Minibinder design against an Actinomycetes SMODS and SLOG-associating 2TM effector domain-containing protein

The starting design is a 63-residue minibinder that lays two helices against a helical face of the target, a SMODS and SLOG-associating 2TM effector domain-containing protein from Actinomycetes. All structures and binding effects described here are computed predictions, not measurements.

Target sequence: MNLPWGTLISTASGVAATILGILVGTLAGRRNESGQWIRDRKIAAYERLLQSFGAVEIGMRHAYWEQREPEGIDWEEWNAALVSVSLVADTDVGIAAEQLSSFVGEFSAFPFGEPKDMAMLRQIHTKLDAAQREFVNAARRSIHASDTKQVPWRLGGPPPWGELEEIHQRDNHIGRIIP

Starting design: SREERLDRLMDAFQRASNRVSARGGPPDDIEKFERYKELVQAAVAGDATDEQIEEYERALEKI

Folding the sequences together gives this model.
């Protein structure tokens, strides 16, 4: 069964939203705690950024794989999501968001019209994966008490690089070209 | 309410950001925008009066 890149990437956005949704449900059960307005705005801002990140990452990965310039990426929403986080975020979340934004910017500068460079793709994949994971963990600490255990790897999204290389090699072996 | 004022303030900040970006980010506009970013962050943290929140909103609409 073929696993198209769009399907693999779209799973990441759904998993990230689910993790924050579970955290929100826990906080709703503690509604007598102070600061509900700011907590709700933090959750909304972090969810907005994660959803926009998933869309931006999918768009760029798809375009890079197809050797074309990215089209239809909502950069205005990406910027608005970053602004929203900047207004409500704790320092740790803000730092993680800035790092994620930096790697999105790095990916956006790739030579999309040229033949794929798997080493460049591996580097940005690793950076984006680590940065998204750090943002999610920072967001969870910001919304829930410090006893929230960190997630050791990114839930959802593209598989680890070794699995991506295997998928790429299998497609080349069977003579398929995935754009 | 104060929460409604804060929501309006954050919306005004978003609109100001969009206008500065649309103008190509002139240095004077960026400096002004960044100064208000600190004030809005302080307001969200509870360090502004309702009158100040309304003042910030009006000032942001002029950026």
């Amino acid at each position: 069964m073929n696993l198209p890149w769009g399907t693999l990437i779209s799973t990441a956005s759904g998993v990230a939203a689910t993790i924050l949704g579970i955290l929100v449900g826990t906080l709703a059960g503690r509604r007598n705690e102070s600061g509900q307005w700011i907590r709700d705005r933090k959750i909304a801002a972090y969810e907005r950024l994660l959803q926009s990140f998933g869309a931006v990452e999918i768009g760029m990965r798809h375009a890079y794989w197809e050797q074309r310039e990215p089209e239809g990426i909502d950069w205005e929403e990406w910027n608005a999501a970053l602004v929203s986080v900047s207004l409500v975020a704790d320092t740790d979340v803000g730092i993680a968001a800035e790092q994620l934004s930096s790697f999105v910017g790095e990916f956006s500068a790739f030579p999309f019209g040229e033949p794929k460079d798997m080493a460049m793709l591996r580097q940005i994949h690793t950076k984006l994966d680590a940065a998204q994971r750090e943002f999610v963990n920072a967001a969870r600490r910001s919304i829930h008490a410090s006893d929230t255990k960190q997630v050791p790897w990114r839930l959802g999204g593209p598989p680890p690089w070794g699995e991506l290389e295997e998928i790429h090699q299998r497609d080349n072996h069977i003579g398929r070209i995935i754009p | 309410s104060r929460e409604e004022r804060l929501d309006r303030l954050m919306d005004a900040f978003q609109r100001a950001s969009n206008r500065v970006s649309a103008r190509g980010g002139p240095p004077d506009d960026i400096e002004k925008f960044e100064r208000y970013k600190e004030l809005v962050q302080a307001a969200v943290a509870g360090d502004a009066t309702d009158e100040q929140i309304e003042e910030y909103e009006r000032a942001l609409e002029k950026i």

On the binder's first helix, E3, L6, D7 and M10 gather around target W37. D7 also forms a salt bridge with target R41, and M10 touches target R41 and L87. Further along, binder F13 rests on target V83 and L87, while Q14 lies against target A80 and V83 and hydrogen-bonds to the A80 backbone. From the second helix, V44 meets target W37, V40 and Q41 meet target L87, and Q41 hydrogen-bonds to the backbone of target S86.

Each round makes replacements in the working design, the best binder so far, and is compared with it.

Round 1. V40M with V44T is predicted to bind far more weakly, and the model cannot place the variant reliably. The two valines of the second helix cover target L87 and W37. Methionine may be too long for the first spot, or threonine too polar for the second. Neither replacement is kept.

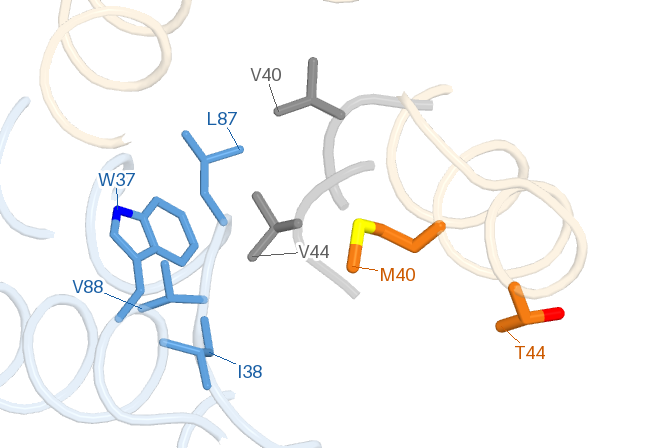
V40M and V44T laid onto the earlier pose near target W37 and L87, with old side chains gray, new ones orange and target residues blue. Throughout, dashed lines are the polar contacts of just the one model drawn; some don't hold up in repeat predictions, and the text doesn't count them.

Round 2. S21M with G25Y gives a predicted gain. Neither old residue has a steady target contact. In a shifted pose, M21 reaches target W5, I9, W75, E76 and N79, while Y25, in the following loop, lies against target W5, L8 and A12 and hydrogen-bonds to N79. The larger side chains probably help by burying more surface, though their shares cannot be separated. Both enter the working design.

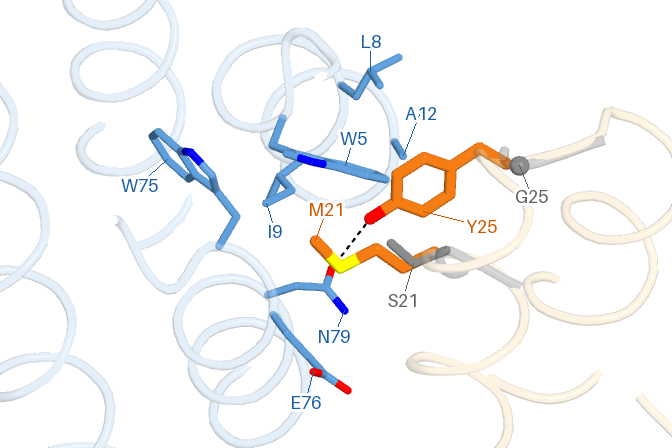
S21M and G25Y near target W5, L8, W75 and N79, with the old binder laid onto the new pose.

Round 3. M10E with E38L is much less likely to bind, by the model, which finds no dependable pose. Binder M10 spans target W37, R41 and L87, whereas binder E38 has no steady contact. Glutamate could in principle pair with target R41, but burying a charge between tryptophan and leucine plausibly costs more. Both replacements are dropped.

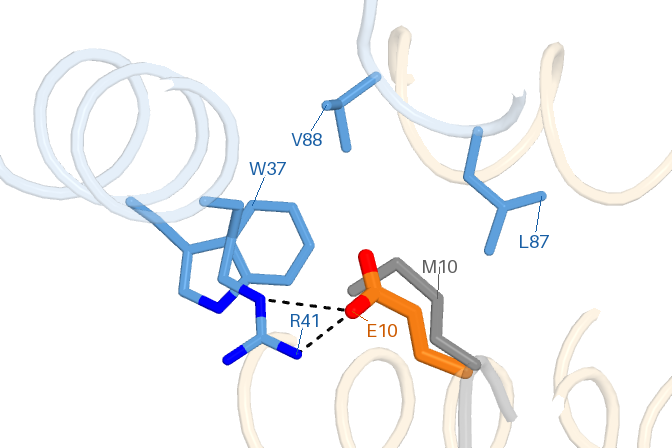
M10E beside target W37, R41 and L87.

Round 4. With F13M and A22R, predicted affinity is higher. M13 keeps the phenylalanine's contact with target L87 but leaves V83. R22 forms a salt bridge with target E76, which alanine does not reach. Binder N18 gains hydrogen bonds to target N79 and the E76 backbone, and Q14 trades its bond to the target A80 backbone for one to R48. Binder M21 leaves target W75, and Y25 loses its bond to target N79. The new polar links around target E76 may explain the improvement, and both replacements carry forward.

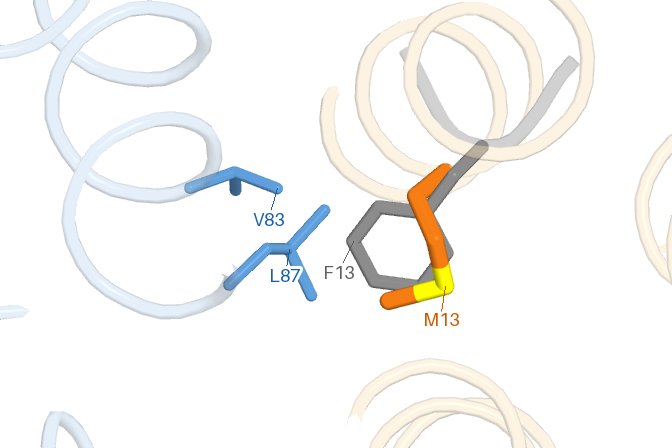
F13M beside target V83 and L87.

Round 5. Q14N with Q41E underperforms by a wide margin in silico. The shorter N14 keeps target A80 and hydrogen-bonds to S84, but loses R48 and V83. E41 still touches target L87 but gives up L23 and the bond to the S86 backbone, probably because glutamate lacks glutamine's hydrogen-bond donor. Binder M21 also loses target W5, and Y25 loses target L8 and A12. The working design stays as it is.

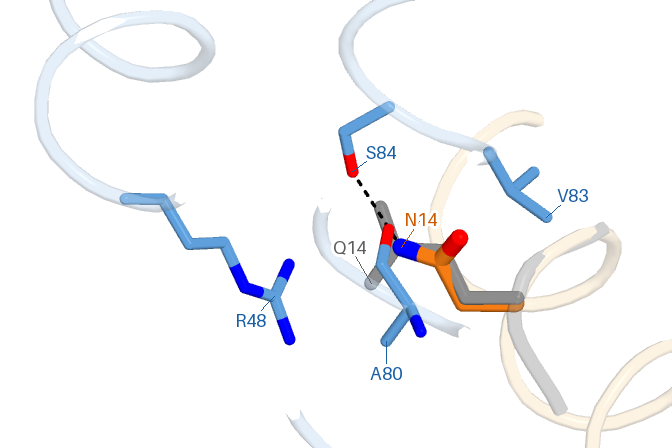
Q14N among target R48, A80, V83 and S84.

Round 6. E3R with S17Q brings a large predicted loss and leaves the binder's position uncertain. In the working design, E3 lies against target W37 and S17 hydrogen-bonds to target N79. Glutamine may crowd a space that suits serine, or arginine may be unwelcome near the end of the site that holds target R41. The pair is discarded.

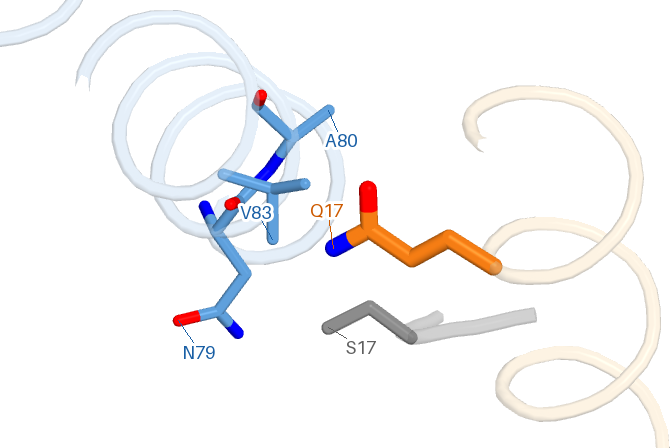
S17Q near target N79, A80 and V83.

Round 7. M21W with G24I is predicted to bind much more weakly. W21 keeps target E76 and N79 but exchanges W5 for W75. I24 makes no steady contact, where glycine grazes target L8. The pose shifts, and despite some new contacts elsewhere, binder N18 loses target E76 and Q14 loses target V83. The rigid ring may displace the helix, and isoleucine may strain a loop that relies on glycine's flexibility. Neither is adopted.

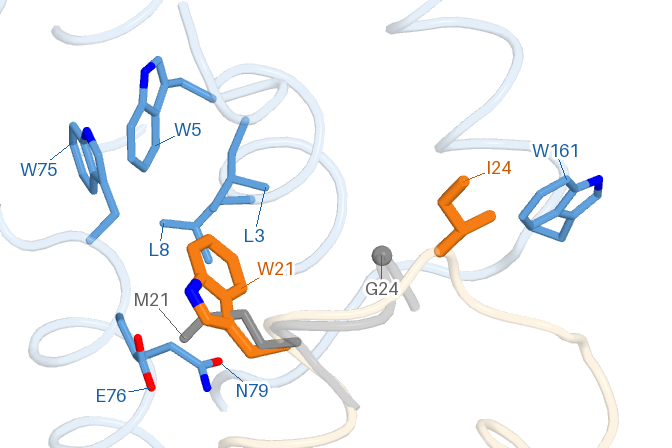
M21W and G24I near target W5, L8, W75 and E76, with the old binder laid onto the new pose.

Round 8. D7F with Q41K makes the design far less likely to bind, by the model, and no trustworthy complex emerges. Phenylalanine cannot reproduce binder D7's hydrogen bond to target W37 or its salt bridge with R41. Lysine puts a charge where binder Q41 touches target L23 and L87 and bonds to the S86 backbone. Either could account for the result, and both are set aside.

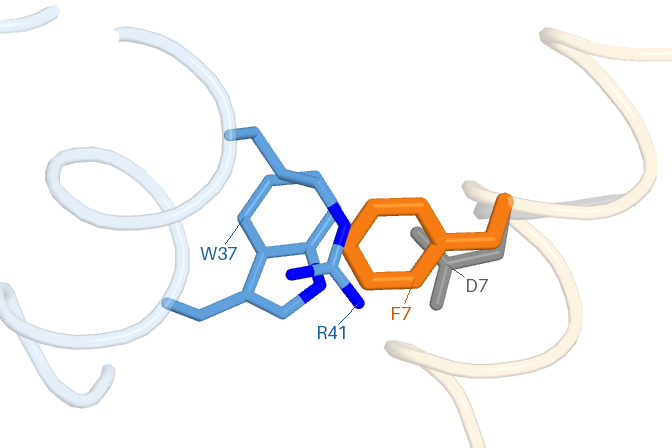
D7F beside target W37 and R41, with the variant laid onto the earlier pose.

Round 9. For E3S with L6F, predicted affinity is much lower. S3 loses the glutamate's contact with target W37, while F6 touches that ring as leucine does. Serine may be too short or phenylalanine an awkward fit, but so small a change in contacts does not explain the size of the drop. The working design keeps E3 and L6.

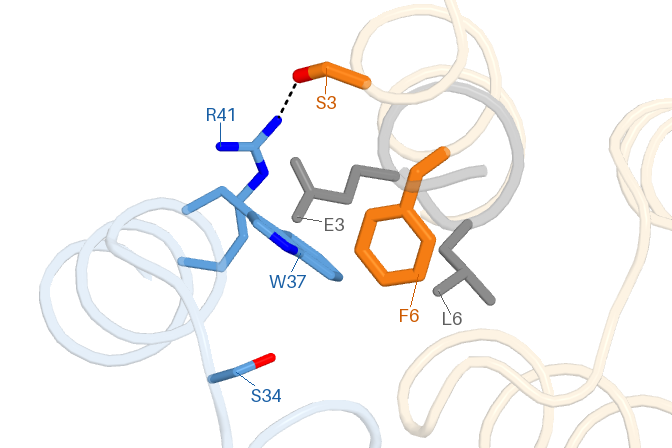
E3S and L6F near target S34, W37 and R41.

Round 10. M21T with D47H underperforms in silico. T21 hydrogen-bonds to target N79 but gives up methionine's packing against W5, E76 and N79. Binder N18 loses its bonds to target E76 and N79, and Q14 switches from target R48 back to the A80 backbone. Binder position 47, in a loop, has no steady contact with either side chain, so the shorter reach at 21 is the likelier cause. Neither replacement stays.

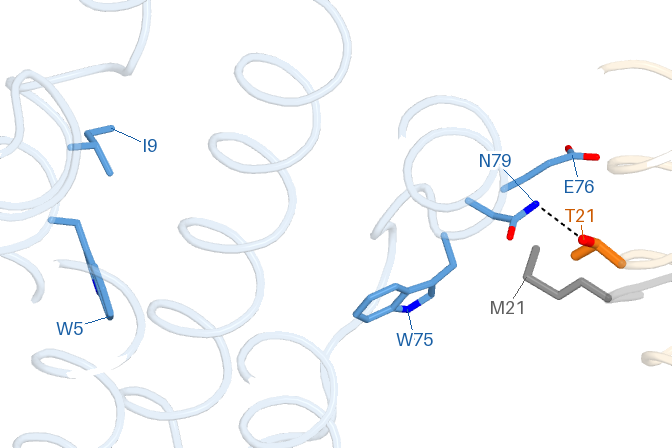
M21T near target W5, E76 and N79.

Round 11. M10E with A42E produces a large predicted loss, with no reliable placement on the target. Binder A42 has no steady contact to lose. As in round 3, glutamate displaces the methionine that bridges target W37 and L87. The same result with a different partner suggests that position 10 needs a nonpolar side chain. The variant is dropped.

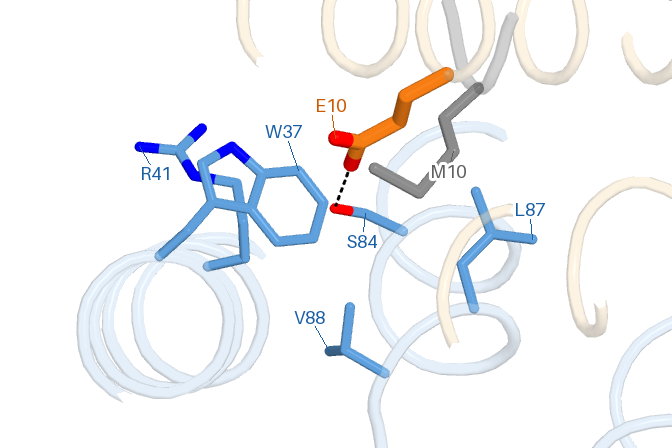
M10E among target W37, R41, L87 and V88.

Round 12. M10I with M21W is predicted to bind more weakly. I10 touches target W37 but no longer R41 or L87, so being nonpolar may not be enough without methionine's length. W21 again trades target W5 for W75, and again binder N18 loses target E76 and Q14 loses target V83. That repeat from round 7 suggests the tryptophan disturbs its neighbours. Both methionines remain.

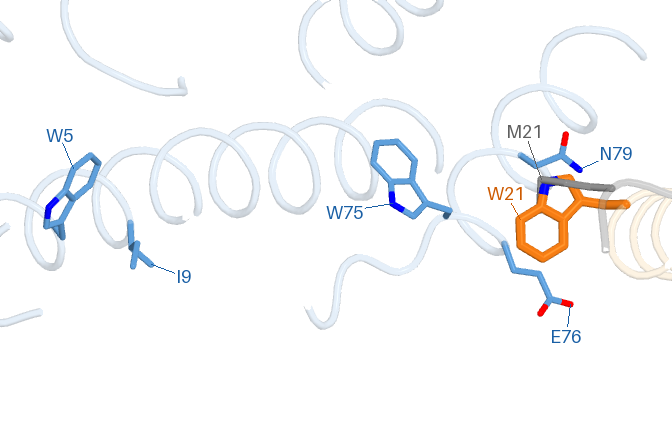
M21W near target W5, W75, E76 and N79.

Round 13. D11E with Q14R is predicted to bind more tightly. Binder position 11 has no steady contact before or after. R14 keeps target A80 and V83 and hydrogen-bonds to S84, but in place of glutamine's bond to target R48 it brings a like charge close to that residue. The new bond may outweigh the repulsion, or E11 may help by favoring the helix; the contacts do not settle it. Both join the working design.

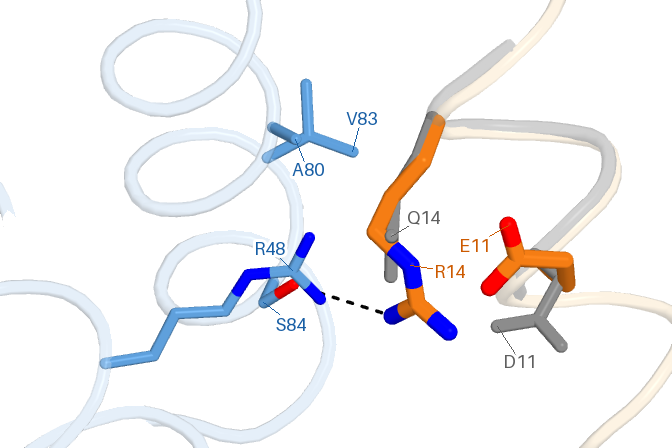
Q14R and D11E near target R48, A80, V83 and S84.

Round 14. R14Q with R22A lowers predicted affinity sharply. Q14 regains the hydrogen bond to target R48 and loses the one to S84, while A22 loses all contact with target E76. Undoing Q14R may cost something, but glutamine serves well in earlier working designs, so the missing salt bridge probably contributes too. Both arginines stay.

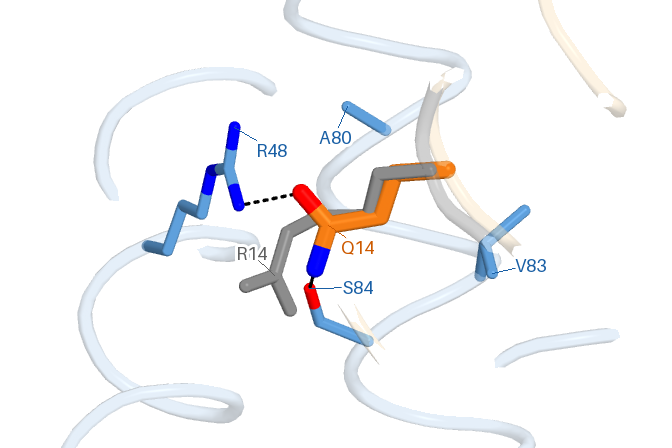
R14Q beside target R48, A80, V83 and S84.

Round 15. M13L with R14E leaves predicted affinity about the same. L13 touches target V83 and L87, as M13 does in the working design. E14 keeps target A80 and V83, loses the S84 bond, and replaces the repulsion with a salt bridge to target R48. Unless the two replacements offset each other, position 14 seems to accept either charge. The working design is unchanged.

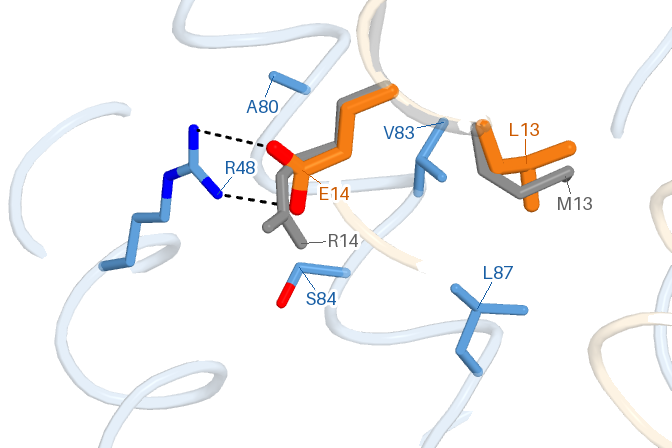
R14E and M13L near target R48, V83 and L87, with the old binder laid onto the new pose.

Round 16. E3A with R14L shows a large predicted loss. A3 still touches target W37. L14 lies against target A80, V83 and S84 but cannot hydrogen-bond through its side chain. The pose shifts, bringing binder M21 against target I9 and W75. Position 14 may need a polar tip beside target R48 and S84, though the loss of binder E3 could matter as well. Neither is kept.

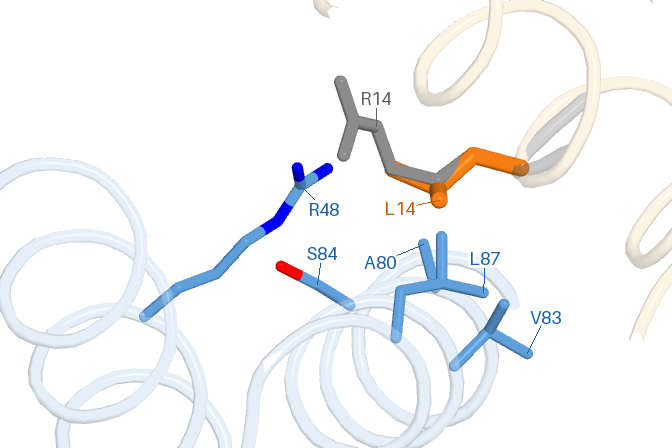
R14L near target R48, A80, V83 and S84, with the old binder laid onto the new pose.

The best design overall comes from round 13 and carries D11E, F13M, Q14R, S21M, A22R and G25Y. It is predicted to bind far more tightly than the start, with a confidently modelled interface.

Final design: SREERLDRLMEAMRRASNRVMRRGYPPDDIEKFERYKELVQAAVAGDATDEQIEEYERALEKI

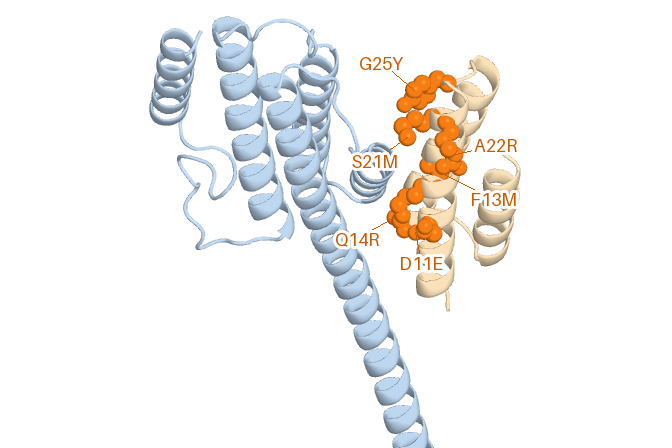
The final complex, with the target pale blue, the binder pale orange and side chains that differ from the start as orange spheres.

Because replacements come in pairs, what this target wants from each position is an inference. The predictions favor close nonpolar packing over target W37, V83 and L87: a long, flexible methionine at binder position 10, methionine or leucine at 13, and the original L6, V40 and V44. At the edges they favor keeping binder E3 against target W37, D7 paired with target R41, and a neutral Q41 bonded to the target S86 backbone.

At binder position 14 they favor a long side chain with a polar tip, such as arginine, glutamate or glutamine, that covers target A80 and V83 and reaches S84 or R48. Around target E76 and N79 they favor a small S17, the hydrogen bonds of N18, a flexible M21 and a positive R22. Binder Y25 arrives with a predicted gain but has no steady contact in the final complex, so its role is uncertain.

The predictions argue against a charge or a shorter branched residue at binder position 10, asparagine or leucine at 14, tryptophan or threonine at 21, and either charge at 41. They also discourage giving up E3, D7, R22 or the loop glycine at 24.